# Mutating an antibody Fv against macadamia POLLENLESS 3-LIKE 2-like isoform X1

Target, from Macadamia integrifolia: MTHKVPVGDTPYVKAKNVQLMDKDPERAIPLFWAAINAGDRVDSALKDVAIVMKQQNRAEEAIEAIKSLRSRCSDQAQESLDNILLDLYKVPLFSFLF

Starting heavy (HC) and light (LC) chains, each numbered sequentially: VH: QVQLQQSGAELVKPGASVKLSCKASGYTFTSHYMYWVKQRPGQGLEWIGEIDPEDGDTNFNEKFKSKATLTVDKSSSTAYMQLSSLTSEDSAVYYCTRAIFFDYWGQGTLVTVSA VL: DIQMTQSPASLSVSVGETVTITCRASENIFYGFAWYQQKQGKSPQLLVYALGILEDGVPSRFSGSGSGTQYSLKINSLQSEDFGSYYCQHAGRGGTTFGGGTKLEIK

Predicted starting complex, target first:
């Protein structure tokens, strides 16, 4: 198990520290938004906020986060975000069908 | 320090066009979308549109789609907004601002449309 | 388009009072939400973004909260420099929308 926090003193590093070291996803989520607004690893920060929200059973919030900012990300990140979206949409369908 | 410096006030006649500028400094110009906001005297804020300075891609409030044209010049770190077919309804202060949550604003450019 | 309904439109209060301004969105927006302050004759300034994060230099007497479609800005112990106009904002989905504004005046 790799418990890796990026080096540096940037908004993204702050968010990752709160997520991984403090294990406080509630505080980490808005800090990832701060990293996004600072232009600090936007692709990673959006994916991280969506994953953290999914892990907290907040699929609707994760979907909204991705839909809001997907177009600001690189093409490669958009593919990753689309895969996350597919997983998030499956959560309600899975609950209905299985 | 991040700074957005806008061009000076404009006094123009109905039917004319005007081109406003917004020069960015203190950050990597292409790292953030640029946004334009309208404020009529004594009224609220109204989003006009946005531009990605990396590739010039734009998105507009539907109300302004035929009124405003957004461009950038990466070499001078300057964003532009052209307003066409001006009427008295276009008399306002126009702001440029950046990022998703508008953390830095230009000082505004007053446009007055008067016969 | 997401509509933002901000209330009240104006409020007359005294220094030292606590003020709450509200904003209702037509759809869920969650963290794509911010508050701005505009003093007379000045550009707007970001106060609170991503729901509850204070912009650098903003006093801790300001706080933002909410979820889903309902959002609030709270100003504890109002100071004389806090008078002006306040705007909520939805940011995202390839666009942005402002609330109609709240003018905060000295009683």

All structures and binding changes were computed, and none was measured in the laboratory.

## Round 1: HC Y33W and A99T

The predicted effect of HC Y33W with A99T on binding was strongly negative. In CDR-H1, Trp33 lay against target Arg72 as tyrosine had. In CDR-H3, Thr99 hydrogen-bonded to target Asn37, which alanine had only grazed. However, the pose shifted and HC His32 lost its bond to the Asn37 backbone. Neither mutation could be blamed individually.

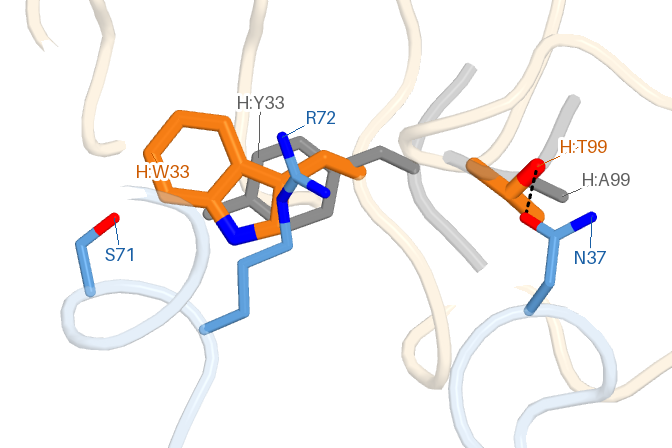
HC Y33W and A99T near target Asn37 and Arg72, with old side chains gray, new ones orange and target residues blue. Here and below, any dashes link polar atoms that lie close in one sampled model; the text counts only contacts that most of the models share.

## Round 2: LC I29H and F30N

For LC I29H with F30N in CDR-L1, the predicted outcome was a large loss of affinity. His29 gave up isoleucine's marginal contact with target Glu64. Phe30 had covered target Glu60, Glu61 and Glu64, whereas Asn30 merely brushed Trp33 and Glu61. The pose moved, possibly for want of that broad ring.

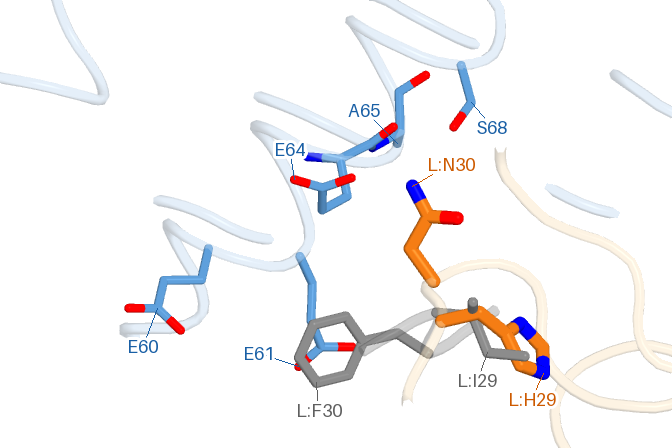
LC I29H and F30N near target Glu60, Glu61 and Glu64.

## Round 3: LC I53F

LC I53F was predicted to fall far behind the best design so far, still the starting Fv. In CDR-L2, phenylalanine extended isoleucine's contact with target Pro30 to Ile29 and Trp33, while LC Tyr31 lost Ile29. The added contacts did not explain the setback.

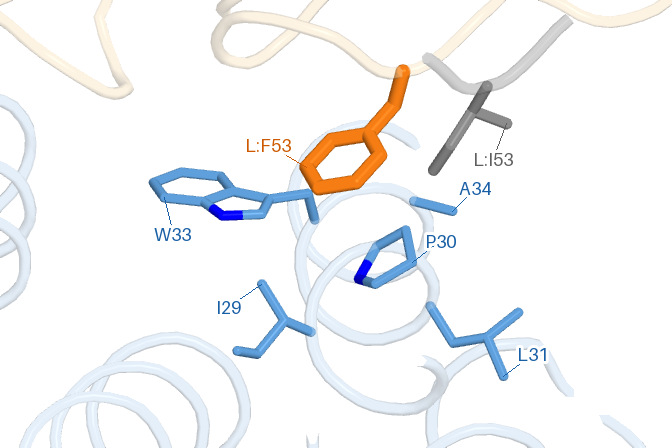
LC I53F beside target Ile29, Pro30 and Trp33.

## Round 4: LC Y49N

With LC Y49N, the modelled hold on the target was much looser. This framework tyrosine had rested against target Ala34, a nonpolar surface probably ill suited to a small amide. The variant could not be placed reliably, so its contacts were unknown.

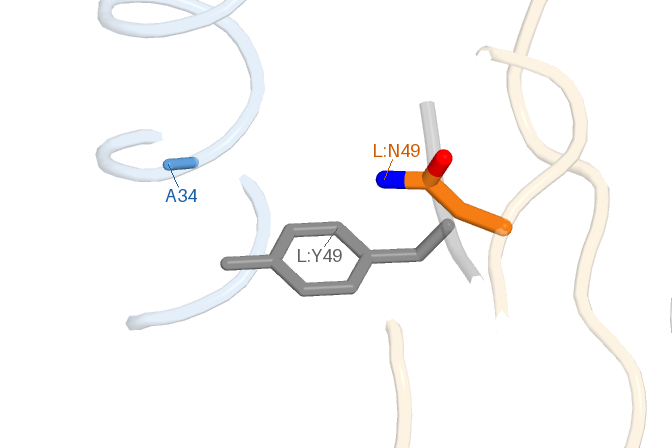
LC Y49N with target Ala34.

## Round 5: HC A99P

HC A99P gave a severely impaired binder in the prediction. Alanine's faint contact with target Asn37 disappeared, and LC Tyr31 lost target Ile29. Proline restricts the backbone and may have strained CDR-H3, where HC Ile100 and Phe101 used their backbones to bond with Asn37.

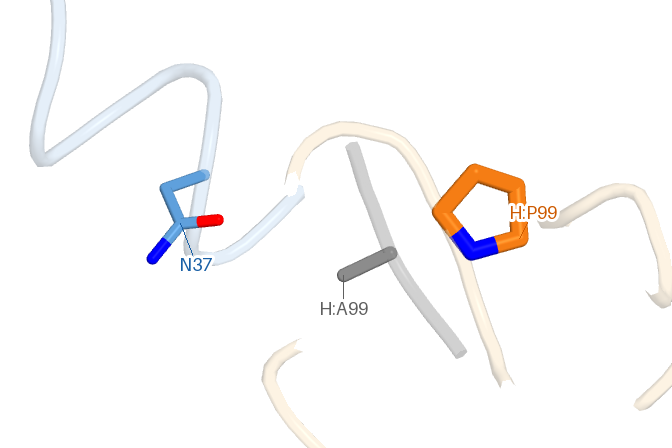
HC A99P near target Asn37.

## Round 6: LC G32L

The predicted effect of LC G32L on binding was positive. Glycine in CDR-L1 had made no lasting target contact, but leucine reached target Trp33, Glu64, Ser68 and Leu69, and LC Arg93 also settled against Ser68. The hydrophobic side chain probably filled an empty space between the target helices. This variant became the best design so far.

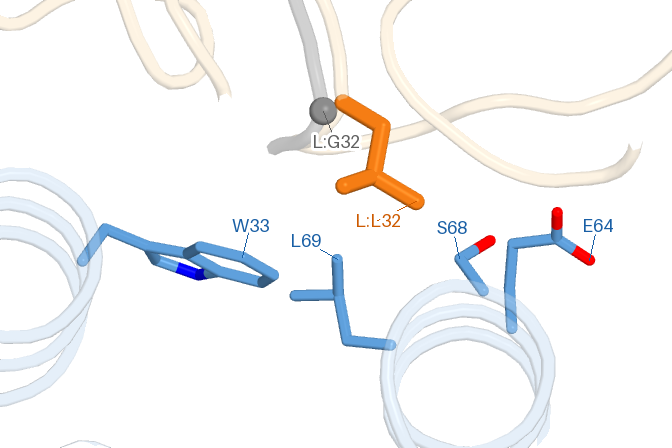
LC G32L among target Trp33, Glu64, Ser68 and Leu69.

## Round 7: HC I100Y and LC F30L

Adding HC I100Y and LC F30L to the Leu32 design brought a large predicted loss of affinity. HC Tyr100 kept isoleucine's backbone bond to target Asn37 and contact with Leu69, and added Trp33 and Arg72. LC Leu30 retained only target Glu61, and LC Asn28 lost its hydrogen bond to Glu60. The losses in CDR-L1 may have outweighed any gain.

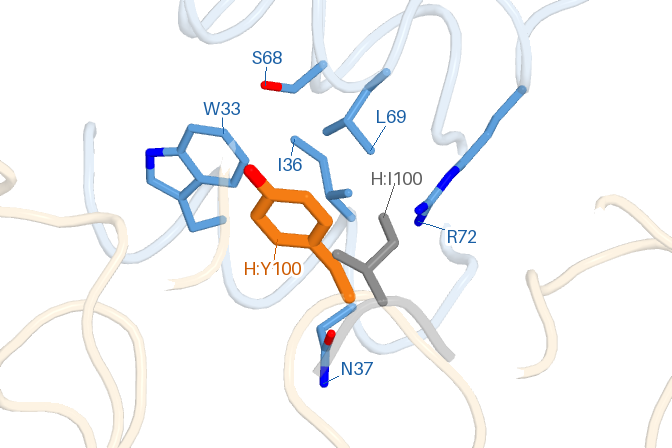
HC I100Y among target Trp33, Asn37, Leu69 and Arg72.

## Round 8: HC I100E and LC Y31K

HC I100E with LC Y31K was predicted to trail the best design so far. HC Glu100 preserved isoleucine's contacts and added a salt bridge to target Arg72. LC Tyr31 had nestled against target Ile29, Trp33 and Met53 and hydrogen-bonded to Arg58. Lysine surrendered all this and brought a positive charge near Arg58, plausibly costing more than the bridge repaid.

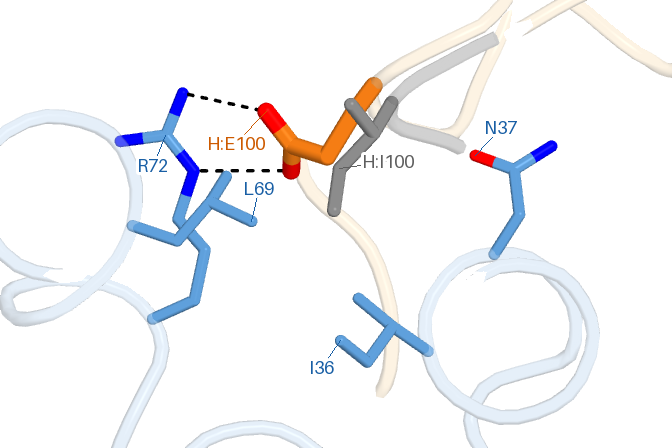
HC I100E near target Asn37, Leu69 and Arg72.

## Round 9: LC Y49I

The LC Y49I variant's modelled grip was much looser. Isoleucine still met target Ala34, but LC Leu32 lost target Glu64 and Ser68, and LC Asn28 lost Glu60. Since asparagine had also fared badly, tyrosine's shape may have helped seat the light chain in a way hydrophobicity alone could not.

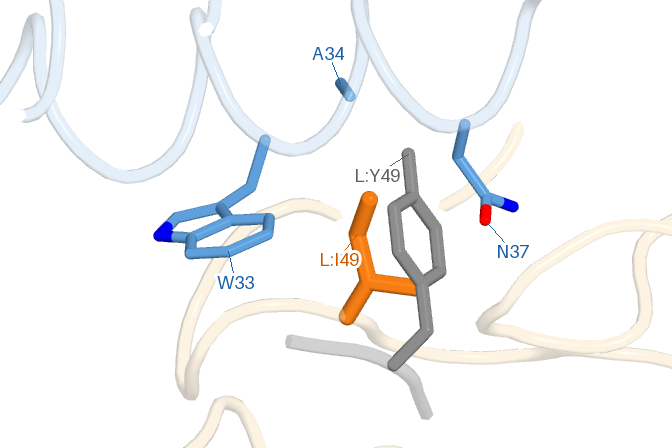
LC Y49I beside target Ala34.

## Round 10: LC F30L

LC F30L alone yielded a badly impaired binder by prediction. Leucine again touched only target Glu61, losing Glu60 and Glu64, and the bond from LC Asn28 to Glu60 vanished. This mutation was therefore enough for a setback like that of round 7, leaving the effect of HC I100Y unresolved.

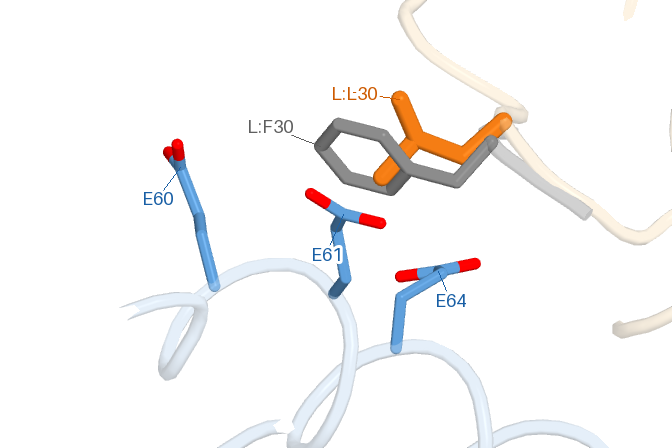
LC F30L facing target Glu60, Glu61 and Glu64.

## Round 11: LC R93Y

The computed effect of LC R93Y on binding was negative. In CDR-L3, arginine had formed a salt bridge with target Glu64 while lying close to the like-charged Lys67. Tyrosine still touched Lys67 and made a backbone bond to target Ser68, but the bridge was gone. That attraction apparently mattered more than the repulsion.

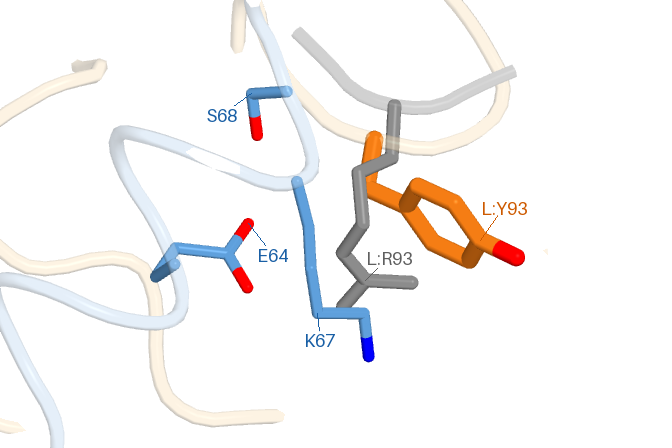
LC R93Y near target Glu64, Lys67 and Ser68.

## Round 12: LC F30E

For LC F30E, a large drop in affinity was predicted. Glutamate kept only phenylalanine's contact with target Glu61, now pairing like charges, and LC Asn28 again lost Glu60. Repulsion probably contributed, although the results with neutral leucine and asparagine also pointed to the missing ring.

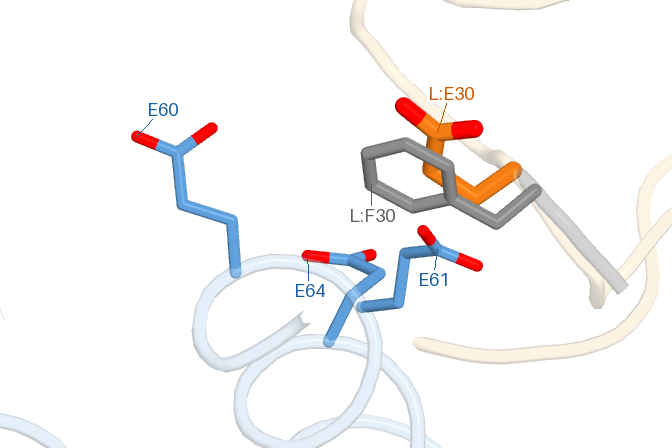
LC F30E facing target Glu60, Glu61 and Glu64.

## Round 13: HC Y33F

HC Y33F was predicted to finish about level with the best design so far and was not retained. Phenylalanine lay against target Arg72 just as tyrosine had, suggesting that the hydroxyl was dispensable.

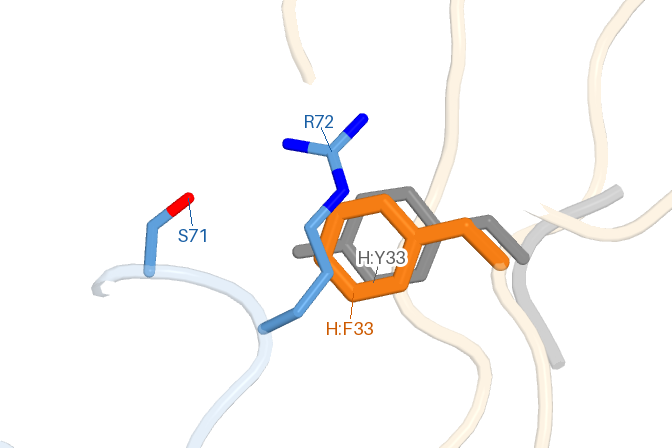
HC Y33F beside target Ser71 and Arg72.

## Round 14: HC H32Y

HC H32Y loosened the modelled hold. In CDR-H1, histidine had hydrogen-bonded to the backbone of target Asn37 and Gly39. Tyrosine bonded to the Ala38 backbone instead and leaned against Ala38 and Gly39. The smaller histidine seemed better matched to this helix end.

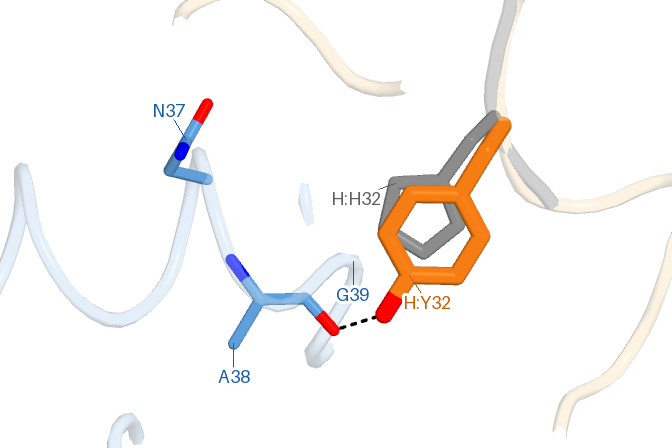
HC H32Y near target Asn37, Ala38 and Gly39.

## Round 15: HC Y33R and LC Y49K

HC Y33R with LC Y49K produced a greatly impaired binder in the model, with no trustworthy pose. The tyrosines had contacted target Arg72 and Ala34, respectively. Arginine might have repelled Arg72, but the earlier replacements of LC Tyr49 made lysine a suspect too.

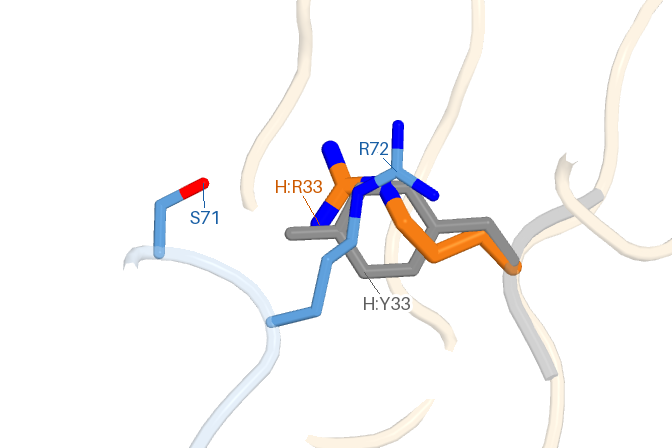
HC Y33R near target Ser71 and Arg72, with the variant laid onto the earlier design's pose.

## Round 16: HC Y33E and Y35R

The predicted effect of HC Y33E with Y35R, both in CDR-H1, was negative. Glu33 stayed against target Arg72 and gained a salt bridge to it. Arg35, however, traded tyrosine's hydrogen bond to Arg72 for a nearby like charge, which may have cancelled the benefit.

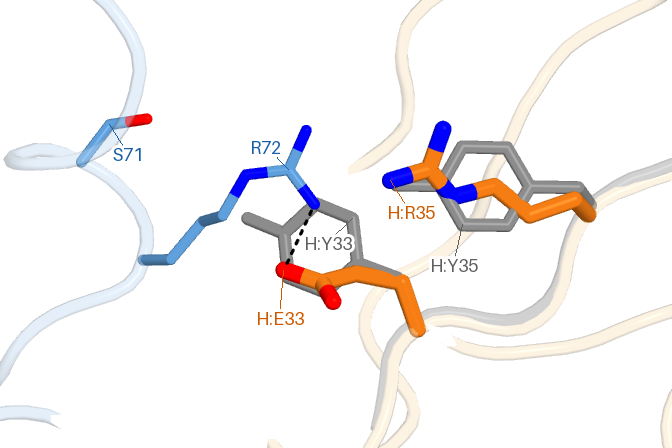
HC Y33E and Y35R around target Arg72.

## Round 17: HC Y33W and LC F30W

HC Y33W with LC F30W brought a predicted gain of affinity, and both were kept. HC Trp33 maintained the contact with target Arg72, LC Trp30 spanned target Glu60, Glu61 and Glu64, and LC Tyr31 gained Glu61. The larger rings probably covered the same sites more fully, though neither was tested alone. HC Y33W had also appeared in round 1, so it was not harmful in every setting.

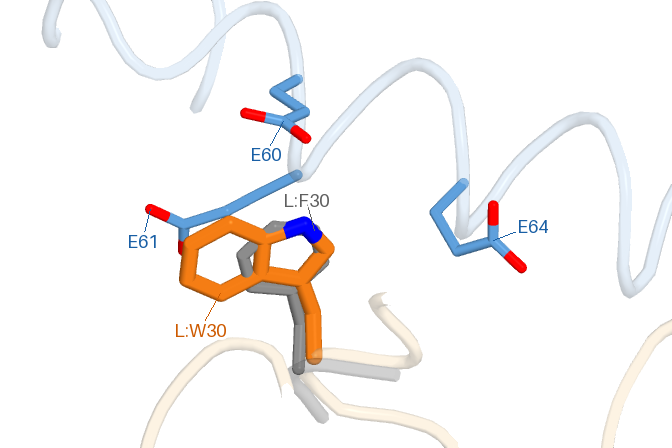
LC F30W against target Glu60, Glu61 and Glu64.

## The final design and the target's preferences

The best design combined HC Y33W with LC F30W and G32L. It had a confidently modelled interface and was predicted to bind far better than the starting Fv.

Final sequences: VH: QVQLQQSGAELVKPGASVKLSCKASGYTFTSHWMYWVKQRPGQGLEWIGEIDPEDGDTNFNEKFKSKATLTVDKSSSTAYMQLSSLTSEDSAVYYCTRAIFFDYWGQGTLVTVSA VL: DIQMTQSPASLSVSVGETVTITCRASENIWYLFAWYQQKQGKSPQLLVYALGILEDGVPSRFSGSGSGTQYSLKINSLQSEDFGSYYCQHAGRGGTTFGGGTKLEIK

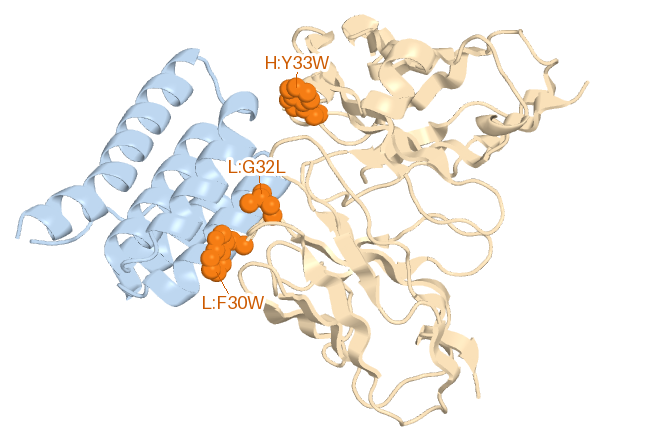
The final complex, with the target pale blue, the binder pale orange and side chains that differ from the start as orange spheres.

On the light chain, the predictions favored a large aromatic at position 30 over target Glu60, Glu61 and Glu64, and leucine at 32 between target Trp33 and Leu69. They also favored keeping LC Tyr31 near target Trp33 and Arg58, LC Tyr49 against Ala34, LC Ile53 against Pro30 and LC Arg93 paired with Glu64.

On the heavy chain, the favored design surrounded target Arg72 with an aromatic at position 33, a hydrogen bond from Tyr35 and a salt bridge from Glu50. Target Asn37 was held by HC His32 and the backbones of HC Ile100 and Phe101.

The predictions disfavored nonaromatic residues at LC 30 and 49, phenylalanine at LC 53, tyrosine at HC 32 and proline at HC 99. Variants that placed positive charges beside target Arg58 or Arg72 also fared poorly, though always with a second mutation. Overall, the predictions favored filling unused space while preserving the existing aromatic contacts and polar bonds.